# Building a nanobody against UPF0102 protein DEU29_10843: what each substitution did at the interface

The most distinctive feature of this site is a lone aspartate on a loop, in a neighborhood that otherwise leans toward arginines and greasy helix residues. The target is UPF0102 protein DEU29_10843 from Idiomarinaceae, and the binder is a 118-residue nanobody. Structures and binding changes alike came from a structure prediction model; nothing was measured in the lab.

Target sequence: MSKKAKGNRGEERAAAFLVENGLRIAARNFRIDGGEIDIVATSPAMFIFVEVKFRSEGSYIDALERISPAQTARIRFTAQHYLLQHGLNQHQLRLRFDVITITGPNADLYWLKDAF

Starting nanobody: EVQLVESGGGLVQPGGSLRLSCAASGYTFSPDVMGWYRQAPGKGREFVAAINIEGFTGYADSVKGRFTISRDNSKNTVYLQMNSLRAEDTAVYYCAALRSRGTIVFYWGQGTQVTVSS

Predicted starting complex, target first:
């Protein structure tokens, strides 16, 4: 998770946006030693693990920016731990990793599905 | 059919060491993550340690520095080296495995007893 988004109104905005788009928020700021997930969202078909990032102004190209391989590995591990911790009775769901960026002076929101 | 078989539990004195093993059989692919949970009498199941197929590890605060998780992907086996054992570590230890690529699938072992007592 990006520390820049934690405790930010941007994370609240991202969560509200996901709900408006039909997802349920299962957890926020989920932490283990070794990683953190900003938002865990669900639909009937999947778990969606969301990283919220703040971007410098004027950088809409950064909506496609990839986070580092080390950061993605930590996020994947944290998601796997989340799934184990909740002891799911249902094994048919899929998982997806999304990025939401909030960019520029106008706080434009971009939702990059299946980002990594 | 995938089965997880734990071994290595037993009785040990405080300050002692044990090494737990868990082998996954019936798998054609290595699990994405393997790990250990424990359950003491009258308590809920708690996370101990996990390691994913890429070697990334995580530990509960209560065991960090004392326990080390490792895995042998060629054998689909995970190990928990437990050092400096305390009475509070007494529990049934469960192996867990997760396949998270595609459809999510969980596997749990039957558990192995670890008892730390004078």
């Amino acid at each position: 998770m990006s520390k820049k988004a934690k405790g930010n109104r941007g994370e609240e905005r991202a969560a509200a946006f996901l709900v408006e788009n039909g997802l349920r928020i299962a957890a926020r700021n989920f932490r283990i030693d070794g990683g953190e997930i900003d938002i865990v969202a669900t639909s009937p078909a999947m778990f969606i693990f969301v990283e919220v990032k703040f971007r410098s102004e004027g950088s809409y190209i950064d909506a496609l920016e990839r986070i580092s391989p080390a950061q993605t590995a930590r996020i994947r591990f944290t998601a796997q731990h989340y799934l184990l911790q909740h002891g799911l009775n249902q094994h048919q769901l899929r998982l997806r990793f999304d990025v939401i960026t909030i960019t520029g002076p106008n706080a434009d929101l971009y939702w990059l599905k299946d980002a990594f | 059919e995938v089965q997880l078989v734990e071994s290595g539990g037993g009785l040990v004195q405080p300050g002692g060491s044990l090494r737990l093993s868990c082998a996954a059989s019936g798998y054609t692919f290595s699990p994405d993550v393997m790990g250990w949970y424990r359950q003491a009498p009258g308590k809920g199941r708690e996370f101990v340690a996990a390691i994913n197929i890429e070697g990334f590890t995580g530990y509960a605060d209560s065991v960090k520095g004392r326990f080390t998780i490792s895995r042998d992907n060629s054998k689909n086996t995970v190990y928990l080296q437990m050092n400096s054992l305390r009475a509070e570590d007494t529990a049934v230890y469960y192996c867990a495995a997760l396949r998270s690529r595609g459809t999510i699938v969980f596997y749990w072992g039957q558990g192995t007893q670890v008892t730390v007592s004078s």

Numbering is sequential along each chain, not a standard antibody scheme. The aspartate is the target's D33, and in the starting model the binder's K64 formed a salt bridge with it. Nearby, the target's helices offered F77, Q80, H81, L83 and L84, while a strand and its adjoining loop offered Q92, L93, R94 and L95. The binder's V33, Y37, L98 and F106 all packed against L84. F56 sat on A73, R74 and F77, and I104 ran along L93.

## The CDR loops across the helices and strand

The first candidate combined I104V and V105S, both in CDR3. I104 packed on the target's L83, L93, R94 and L95 and paired backbone to backbone with L93; V105 only grazed H91. Against the target, the I104V, V105S form was predicted to perform worse than the best design so far, which stayed the starting design. The model gave no trustworthy placement for either new side chain. The polar serine may have suited a mostly greasy stretch poorly, but the pair can't separate the two effects.

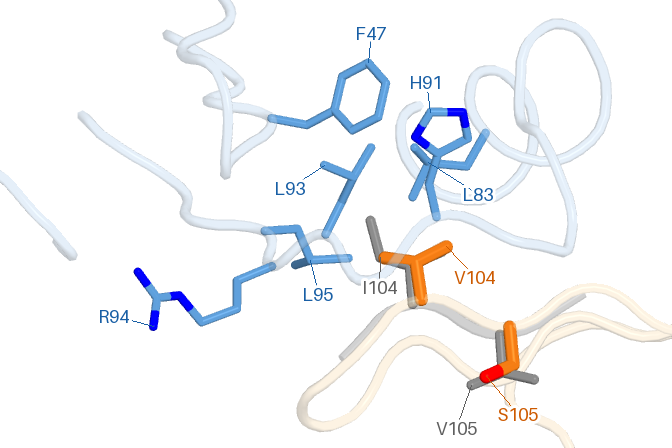
I104V and V105S, with the old side chains in gray, the new ones in orange and the target's F47, L83, H91, L93, R94 and L95 in blue. Throughout, dashed lines are the polar contacts of just the one model drawn; the text goes by what most predictions agree on, which may be fewer bonds.

Next came D32I in CDR1 with F56L in CDR2. D32 lightly touched the target's Q80, and F56 packed on A73, R74 and F77. With D32I and F56L in the sequence, predicted affinity was lower, so neither was kept. The new contacts couldn't be read with confidence. Leucine is still hydrophobic, so lost greasiness at 56 is a weak explanation; the missing charge at 32 may have contributed.

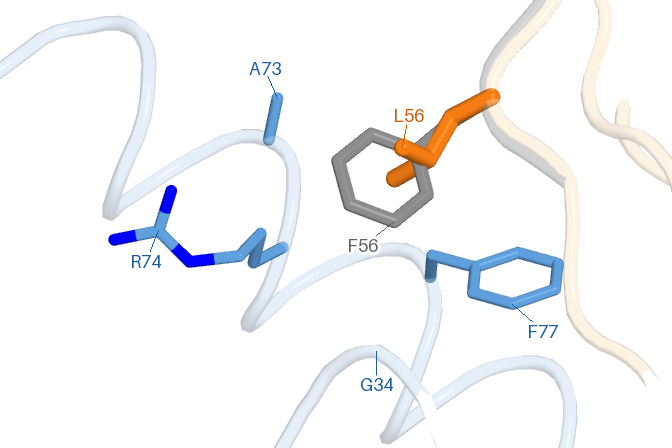
F56L laid onto the earlier design's pose, beside the target's G34, A73, R74 and F77.

The third candidate paired G58K in CDR2 with F106N in CDR3. G58 sat lightly against the target's D33 and F77, while F106 packed on L83, L84, L88 and H91. With G58K and F106N made, binding was likely to be poorer, according to the model, and the best design so far was unchanged. No reliable new contacts emerged. Asparagine is polar and would probably sit badly among those leucines, though G58K could share the blame.

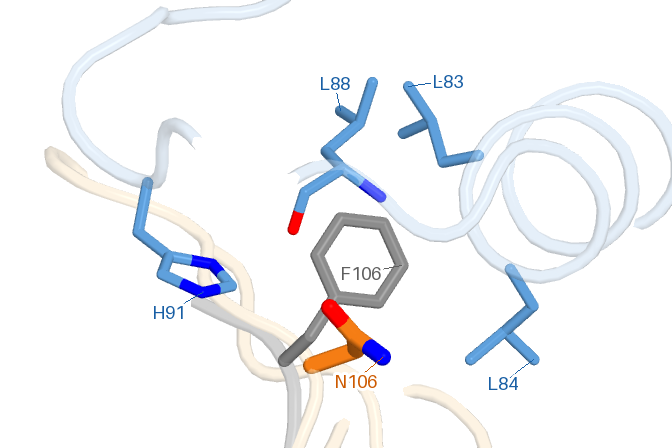
F106N laid onto the earlier design's pose, facing the target's L83, L84, L88 and H91.

Another CDR3 pair followed, S100W with F106D. S100 made slight contact with the target's Q80 and L95; F106 had the same leucine-rich surroundings as before. Entry for the S100W, F106D variant: impaired binder, as predicted, and not carried forward. Again the model was unsure where the new side chains went. A charged aspartate facing leucines is a likely cost, but the large tryptophan arrived at the same time.

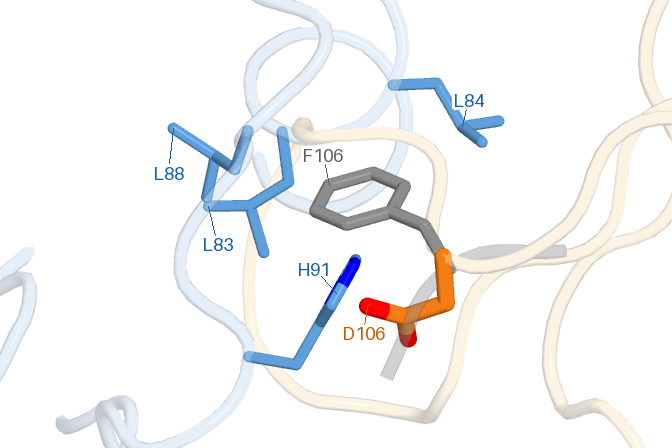
F106D laid onto the earlier design's pose, with the target's L83, L84, L88 and H91.

## The CDR2 edge and its surroundings

G58D was tried alone. The glycine lay close to the target's D33 and F77 without packing firmly on either. Against the target, the G58D form was expected to perform worse than the best design so far, and it was dropped. Its new contacts were not resolved with confidence. Since this was a single substitution, the effect belongs to it, and the likely reason is repulsion between two negative charges, D58 on the binder and D33 on the target.

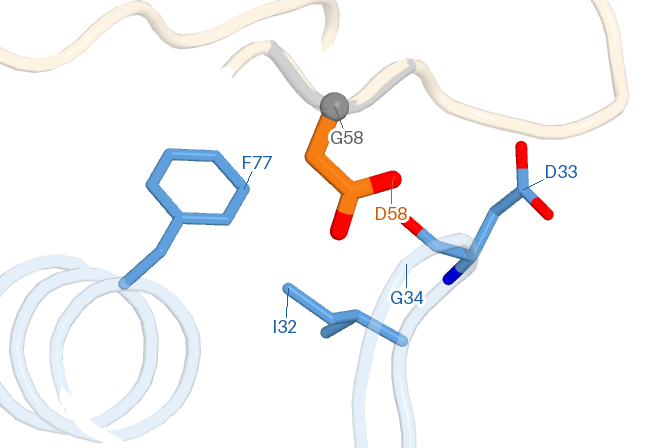
G58D laid onto the earlier design's pose, near the target's I32, D33, G34 and F77.

The next candidate carried D32N in CDR1 and A50V in CDR2. D32 had its light touch on the target's Q80, and A50 a similar one on F77. Once D32N and A50V were in the sequence, modelled affinity was lower, and the best design so far held its place. There was no dependable view of the new contacts. Loss of charge at 32 and added bulk at 50 are both possible causes, and nothing here chooses between them.

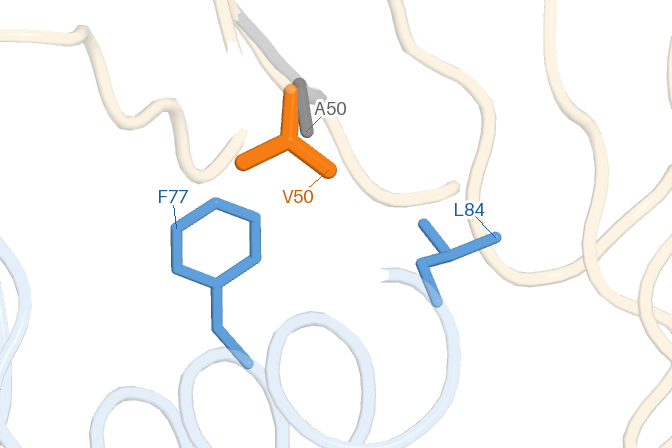
A50V laid onto the earlier design's pose, with the target's F77 and L84.

T103L changed a CDR3 residue that packed on the target's Q92. With T103L made, predicted binding was comparable, so the substitution was not carried forward. L103 kept Q92 and added packing on R94. That extra contact brought no visible benefit, perhaps because a greasy side chain gains little beside a polar and a charged residue.

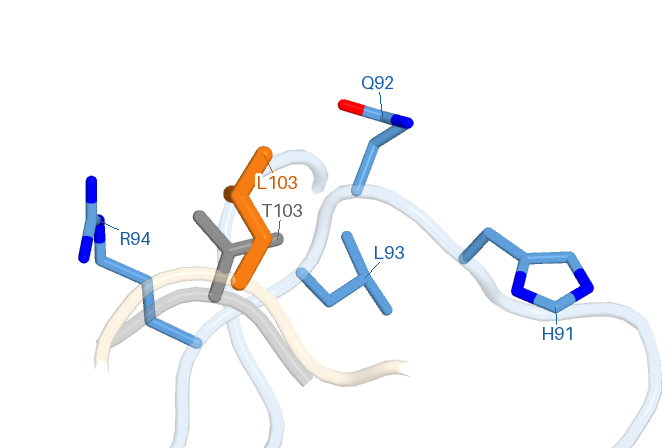
T103L, with the target's H91, Q92, L93 and R94.

I51Y and T57F went into CDR2 together. Both original residues only skimmed the target's F77. Entry for the I51Y, T57F variant: improved binder, by prediction, and it became the best design so far. Y51 had no lasting contact with the target, and F57 touched F77 as lightly as T57 had. The notable gain was elsewhere: the binder's E54 formed a salt bridge with the target's R76. That attraction between opposite charges may explain the improvement, but which substitution brought it about is unknown.

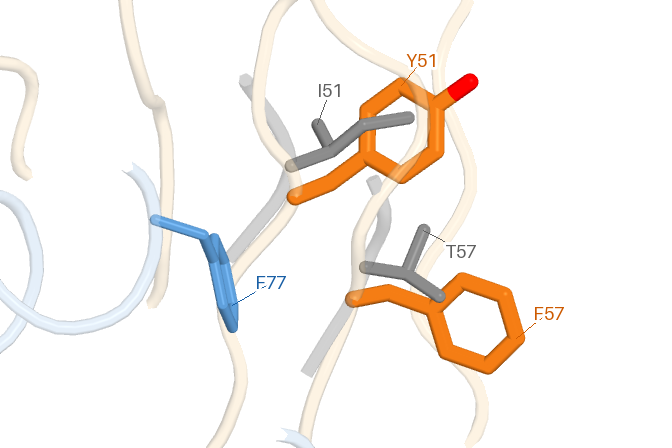
T57F and I51Y, near the target's F77.

## CDR3 and its CDR2 neighbors

On that new background, G102S and V105S were tried in CDR3. G102 lay lightly along the target's L93, R94 and L95, and V105 had no steady partner. Against the target, the G102S, V105S form was predicted to perform worse than the best design so far, and it was set aside. S102 lost its touch on L95, and S105 still had no partner. The side chain of the binder's Y37 gained a hydrogen bond to the backbone of Q85, but L98 stopped packing on Q80 and I104 on the target's F47. The lost packing probably outweighed the new bond.

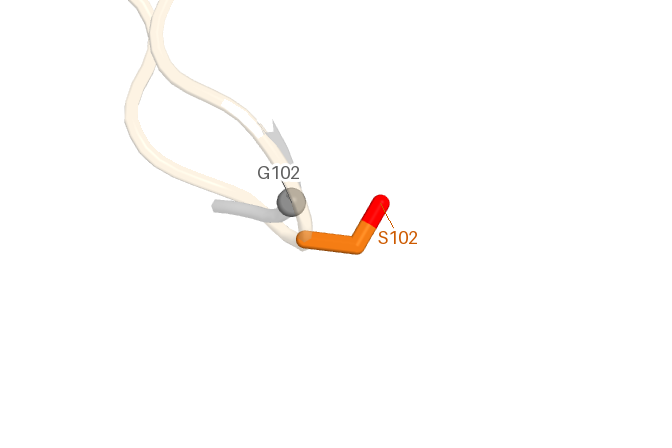
G102S, where no target residue is close enough to be drawn.

F57N in CDR2 was then joined with L98I in CDR3. F57 brushed the target's F77, while L98 packed on Q80, L83 and L84. With F57N and L98I in the sequence, affinity was predicted to be far lower, and neither was kept. The new contacts were too uncertain to describe. Isoleucine matches leucine in size and greasiness, so its different shape may be what hurt at 98, unless F57N was responsible.

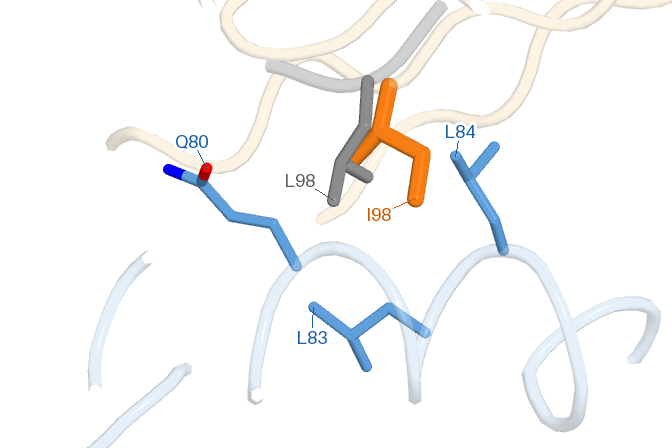
L98I, with the target's Q80, L83 and L84.

L98I also appeared with F106L. L98 had the same three partners, and F106 now packed on the target's L83, L84 and L88. With L98I and F106L made, binding was likely to be much poorer, in the model's view, and the best design so far remained. No confident contacts could be assigned. F106L gives up an aromatic ring and L98I changes shape; either might be to blame.

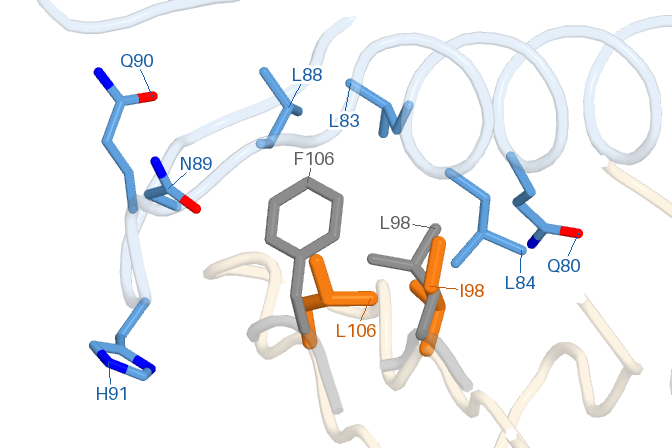
F106L and L98I, with the target's Q80, L83, L84, L88, N89, Q90 and H91.

A milder-looking pair was F57L with T103V. F57 lightly met the target's F77, and T103 packed on Q92. Entry for the F57L, T103V variant: equivalent binder, as computed, so it was not carried forward. L57 and V103 kept those same partners, though I104 lost the target's F47 and F106 lost L88. Both new side chains are hydrophobic and modest in size, which may be why little changed.

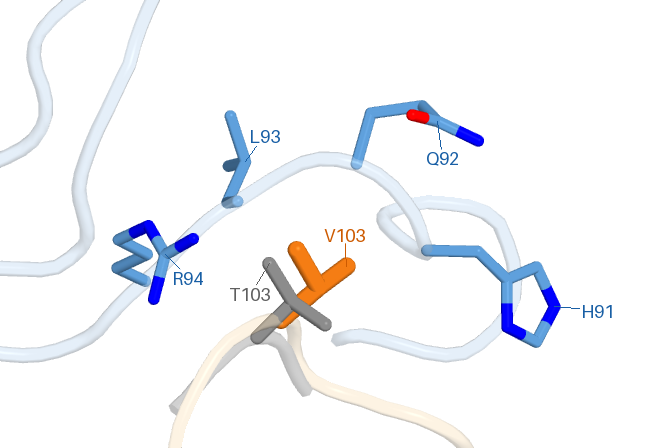
T103V, with the target's H91, Q92, L93 and R94.

A50L in CDR2 and L98W in CDR3 both added bulk. A50 just reached the target's F77, and L98 packed on Q80, L83 and L84. Against the target, the A50L, L98W form was predicted to perform far worse than the best design so far, and it was rejected. The model could not place the new side chains convincingly. Crowding is the likely reason, at one position or both.

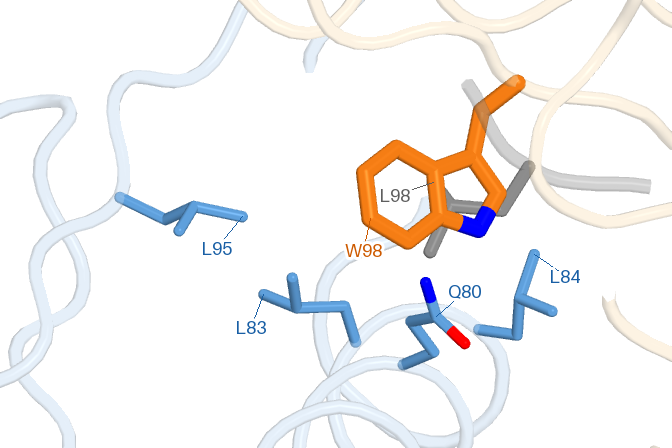
L98W, with the target's Q80, L83, L84 and L95.

G58A in CDR2 came with T103P in CDR3. G58 was in light contact with the target's D33 and F77, and T103 packed on Q92. Once G58A and T103P were in the sequence, predicted affinity was unchanged, and the pair was left out. A58 now packed on F77, while P103 swapped Q92 for R94. Alanine is small and uncharged, so it probably avoided the clash of charges suspected for G58D.

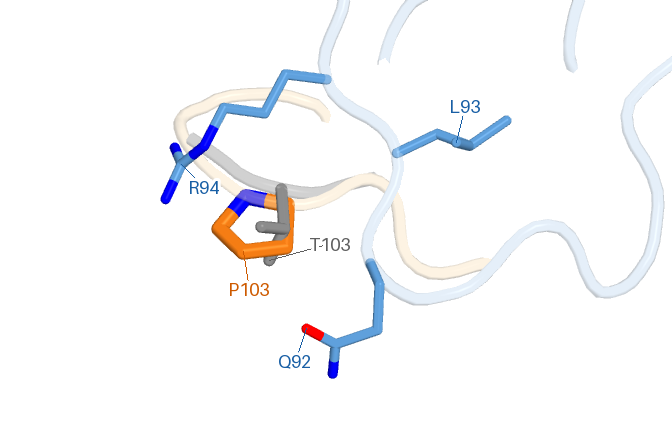
T103P, with the target's Q92, L93 and R94.

## Position 33 on the helix face

V33Y was a single substitution in CDR1, where V33 packed on the target's Q80 and L84. With V33Y made, binding was likely to be far better, the model indicated, and this became the best design so far. Y33 packed on F77, Q80, H81 and L84. Around it, the side chain of N52 gained a hydrogen bond to the backbone of A73, E54 packed on R76, and A96 packed on L84; I104 lost the target's F47. A larger aromatic side chain that also carries a polar group plausibly suits this mix of greasy and polar helix residues.

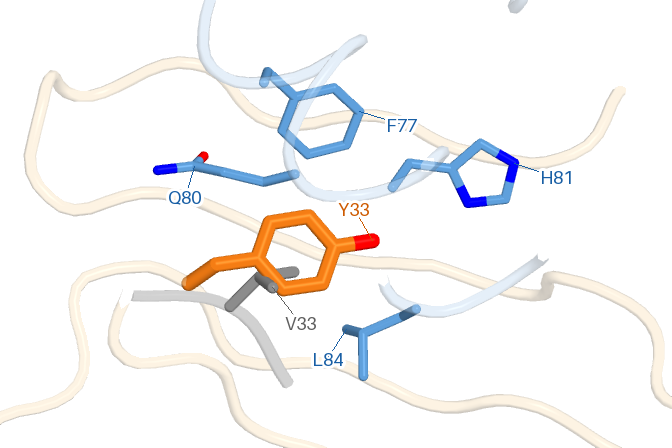
V33Y, with the target's F77, Q80, H81 and L84.

The same position was revisited with Y33L, alongside T103Q in CDR3. Y33 had its four helix partners, and T103 packed on the target's Q92. Entry for the Y33L, T103Q variant: impaired binder, by prediction, and Y33 and T103 stayed. L33 lost H81, while Q103 kept Q92. The binder's Y37 also lost its hydrogen bond to and packing on H81, and A50 no longer packed on F77. The smaller, nonpolar leucine probably covered the helix less well, though T103Q was not tested separately.

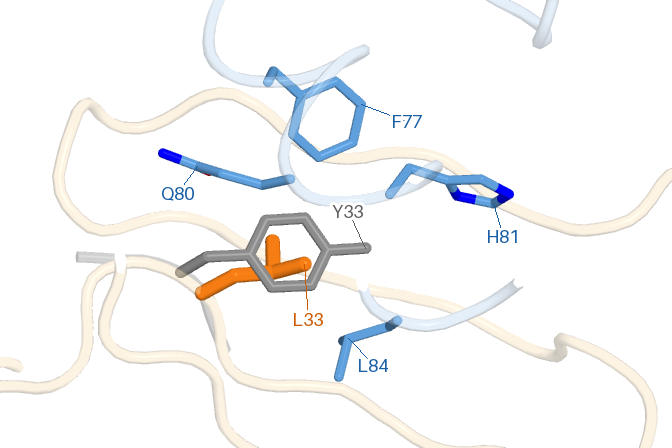
Y33L, with the target's F77, Q80, H81 and L84.

## The L93 strand pairing and the CDR2 tip

I104V now stood alone. I104 packed on the target's L83, L93 and R94 and shared a backbone-to-backbone hydrogen bond with L93. Against the target, the I104V form was predicted to perform on a par with the best design so far, so it was not adopted. V104 kept the backbone bond, lost L83 and picked up L95. The backbone of Y59 gained a hydrogen bond to D33 and F106 packed on L93, while F56 lost G34. Valine and isoleucine are both greasy and similar in shape, which likely explains the even result.

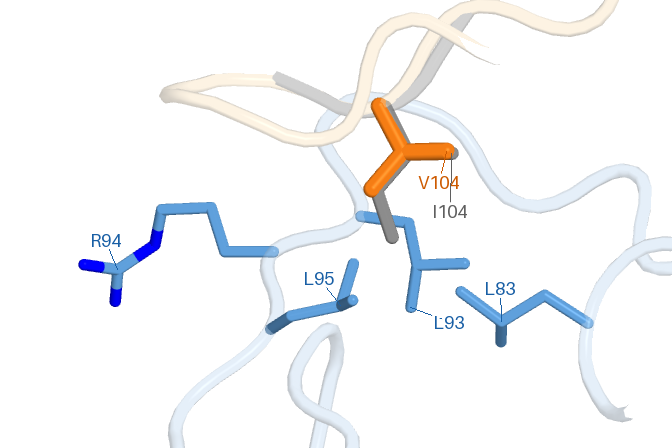
I104V, with the target's L83, L93, R94 and L95.

I104V returned together with F56I in CDR2. F56 packed on the target's G34, A73, R74 and F77, and I104 had the partners just described. With F56I and I104V in the sequence, predicted affinity was higher, and the pair was carried forward. I56 kept all four of F56's partners, and V104 kept L93 and R94 along with the backbone bond. N52 lost its hydrogen bond to A73, but the binder's D61 no longer sat close to the target's D33, a like charge. Because I104V alone had been neutral, F56I, by itself or in combination, probably mattered, and relief of that repulsion is one possible reason.

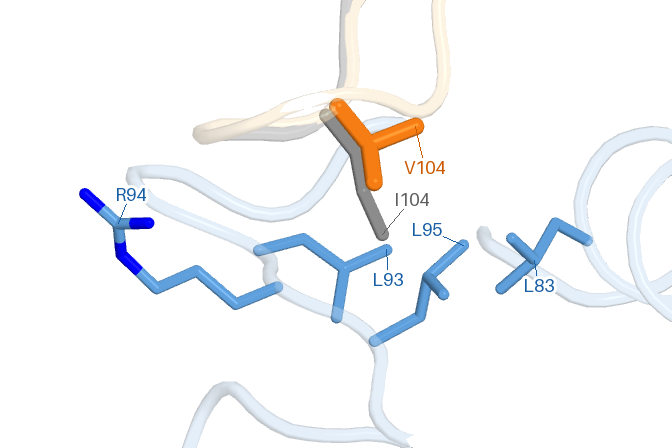
I104V in the candidate that also carried F56I, with the target's L83, L93, R94 and L95.

This was the overall best design, predicted to bind far better than the start. It carried V33Y, I51Y, F56I, T57F and I104V.

Final nanobody: EVQLVESGGGLVQPGGSLRLSCAASGYTFSPDYMGWYRQAPGKGREFVAAYNIEGIFGYADSVKGRFTISRDNSKNTVYLQMNSLRAEDTAVYYCAALRSRGTVVFYWGQGTQVTVSS

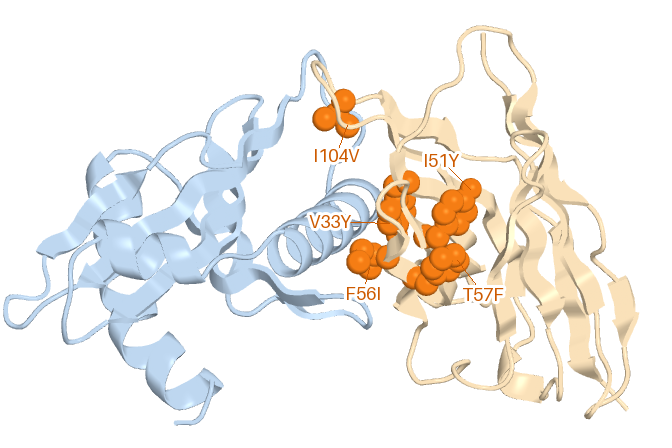
The whole final complex, with the target in pale blue, the binder in pale orange and the side chains that differ from the start as orange spheres.

## What this target wants from a binder

The predictions favor a large aromatic side chain with a polar group at binder position 33, where tyrosine covered F77, Q80, H81 and L84. They also favor leucine at 98 and phenylalanine at 106 against the L83 and L84 surface. Every replacement tried at those two positions accompanied a loss, but always in a pair, so the case is strong rather than proven.

Charge should complement the site: K64 faced D33 and E54 faced R76 in the final model. Acid at 58 is best avoided, while alanine there appeared harmless. At 56, isoleucine did well beside V104, whereas leucine was tried only in a losing pair.

Position 104 needs a greasy residue that preserves the backbone pairing with L93, and valine or isoleucine seemed to serve. Position 103 was forgiving, with leucine, valine and proline all near neutral in the candidates tested. More caution is due with extra bulk at 50, loss of the acid at 32 and serine at 105: each appeared only in losing pairs, so each is a suspect rather than a settled fault.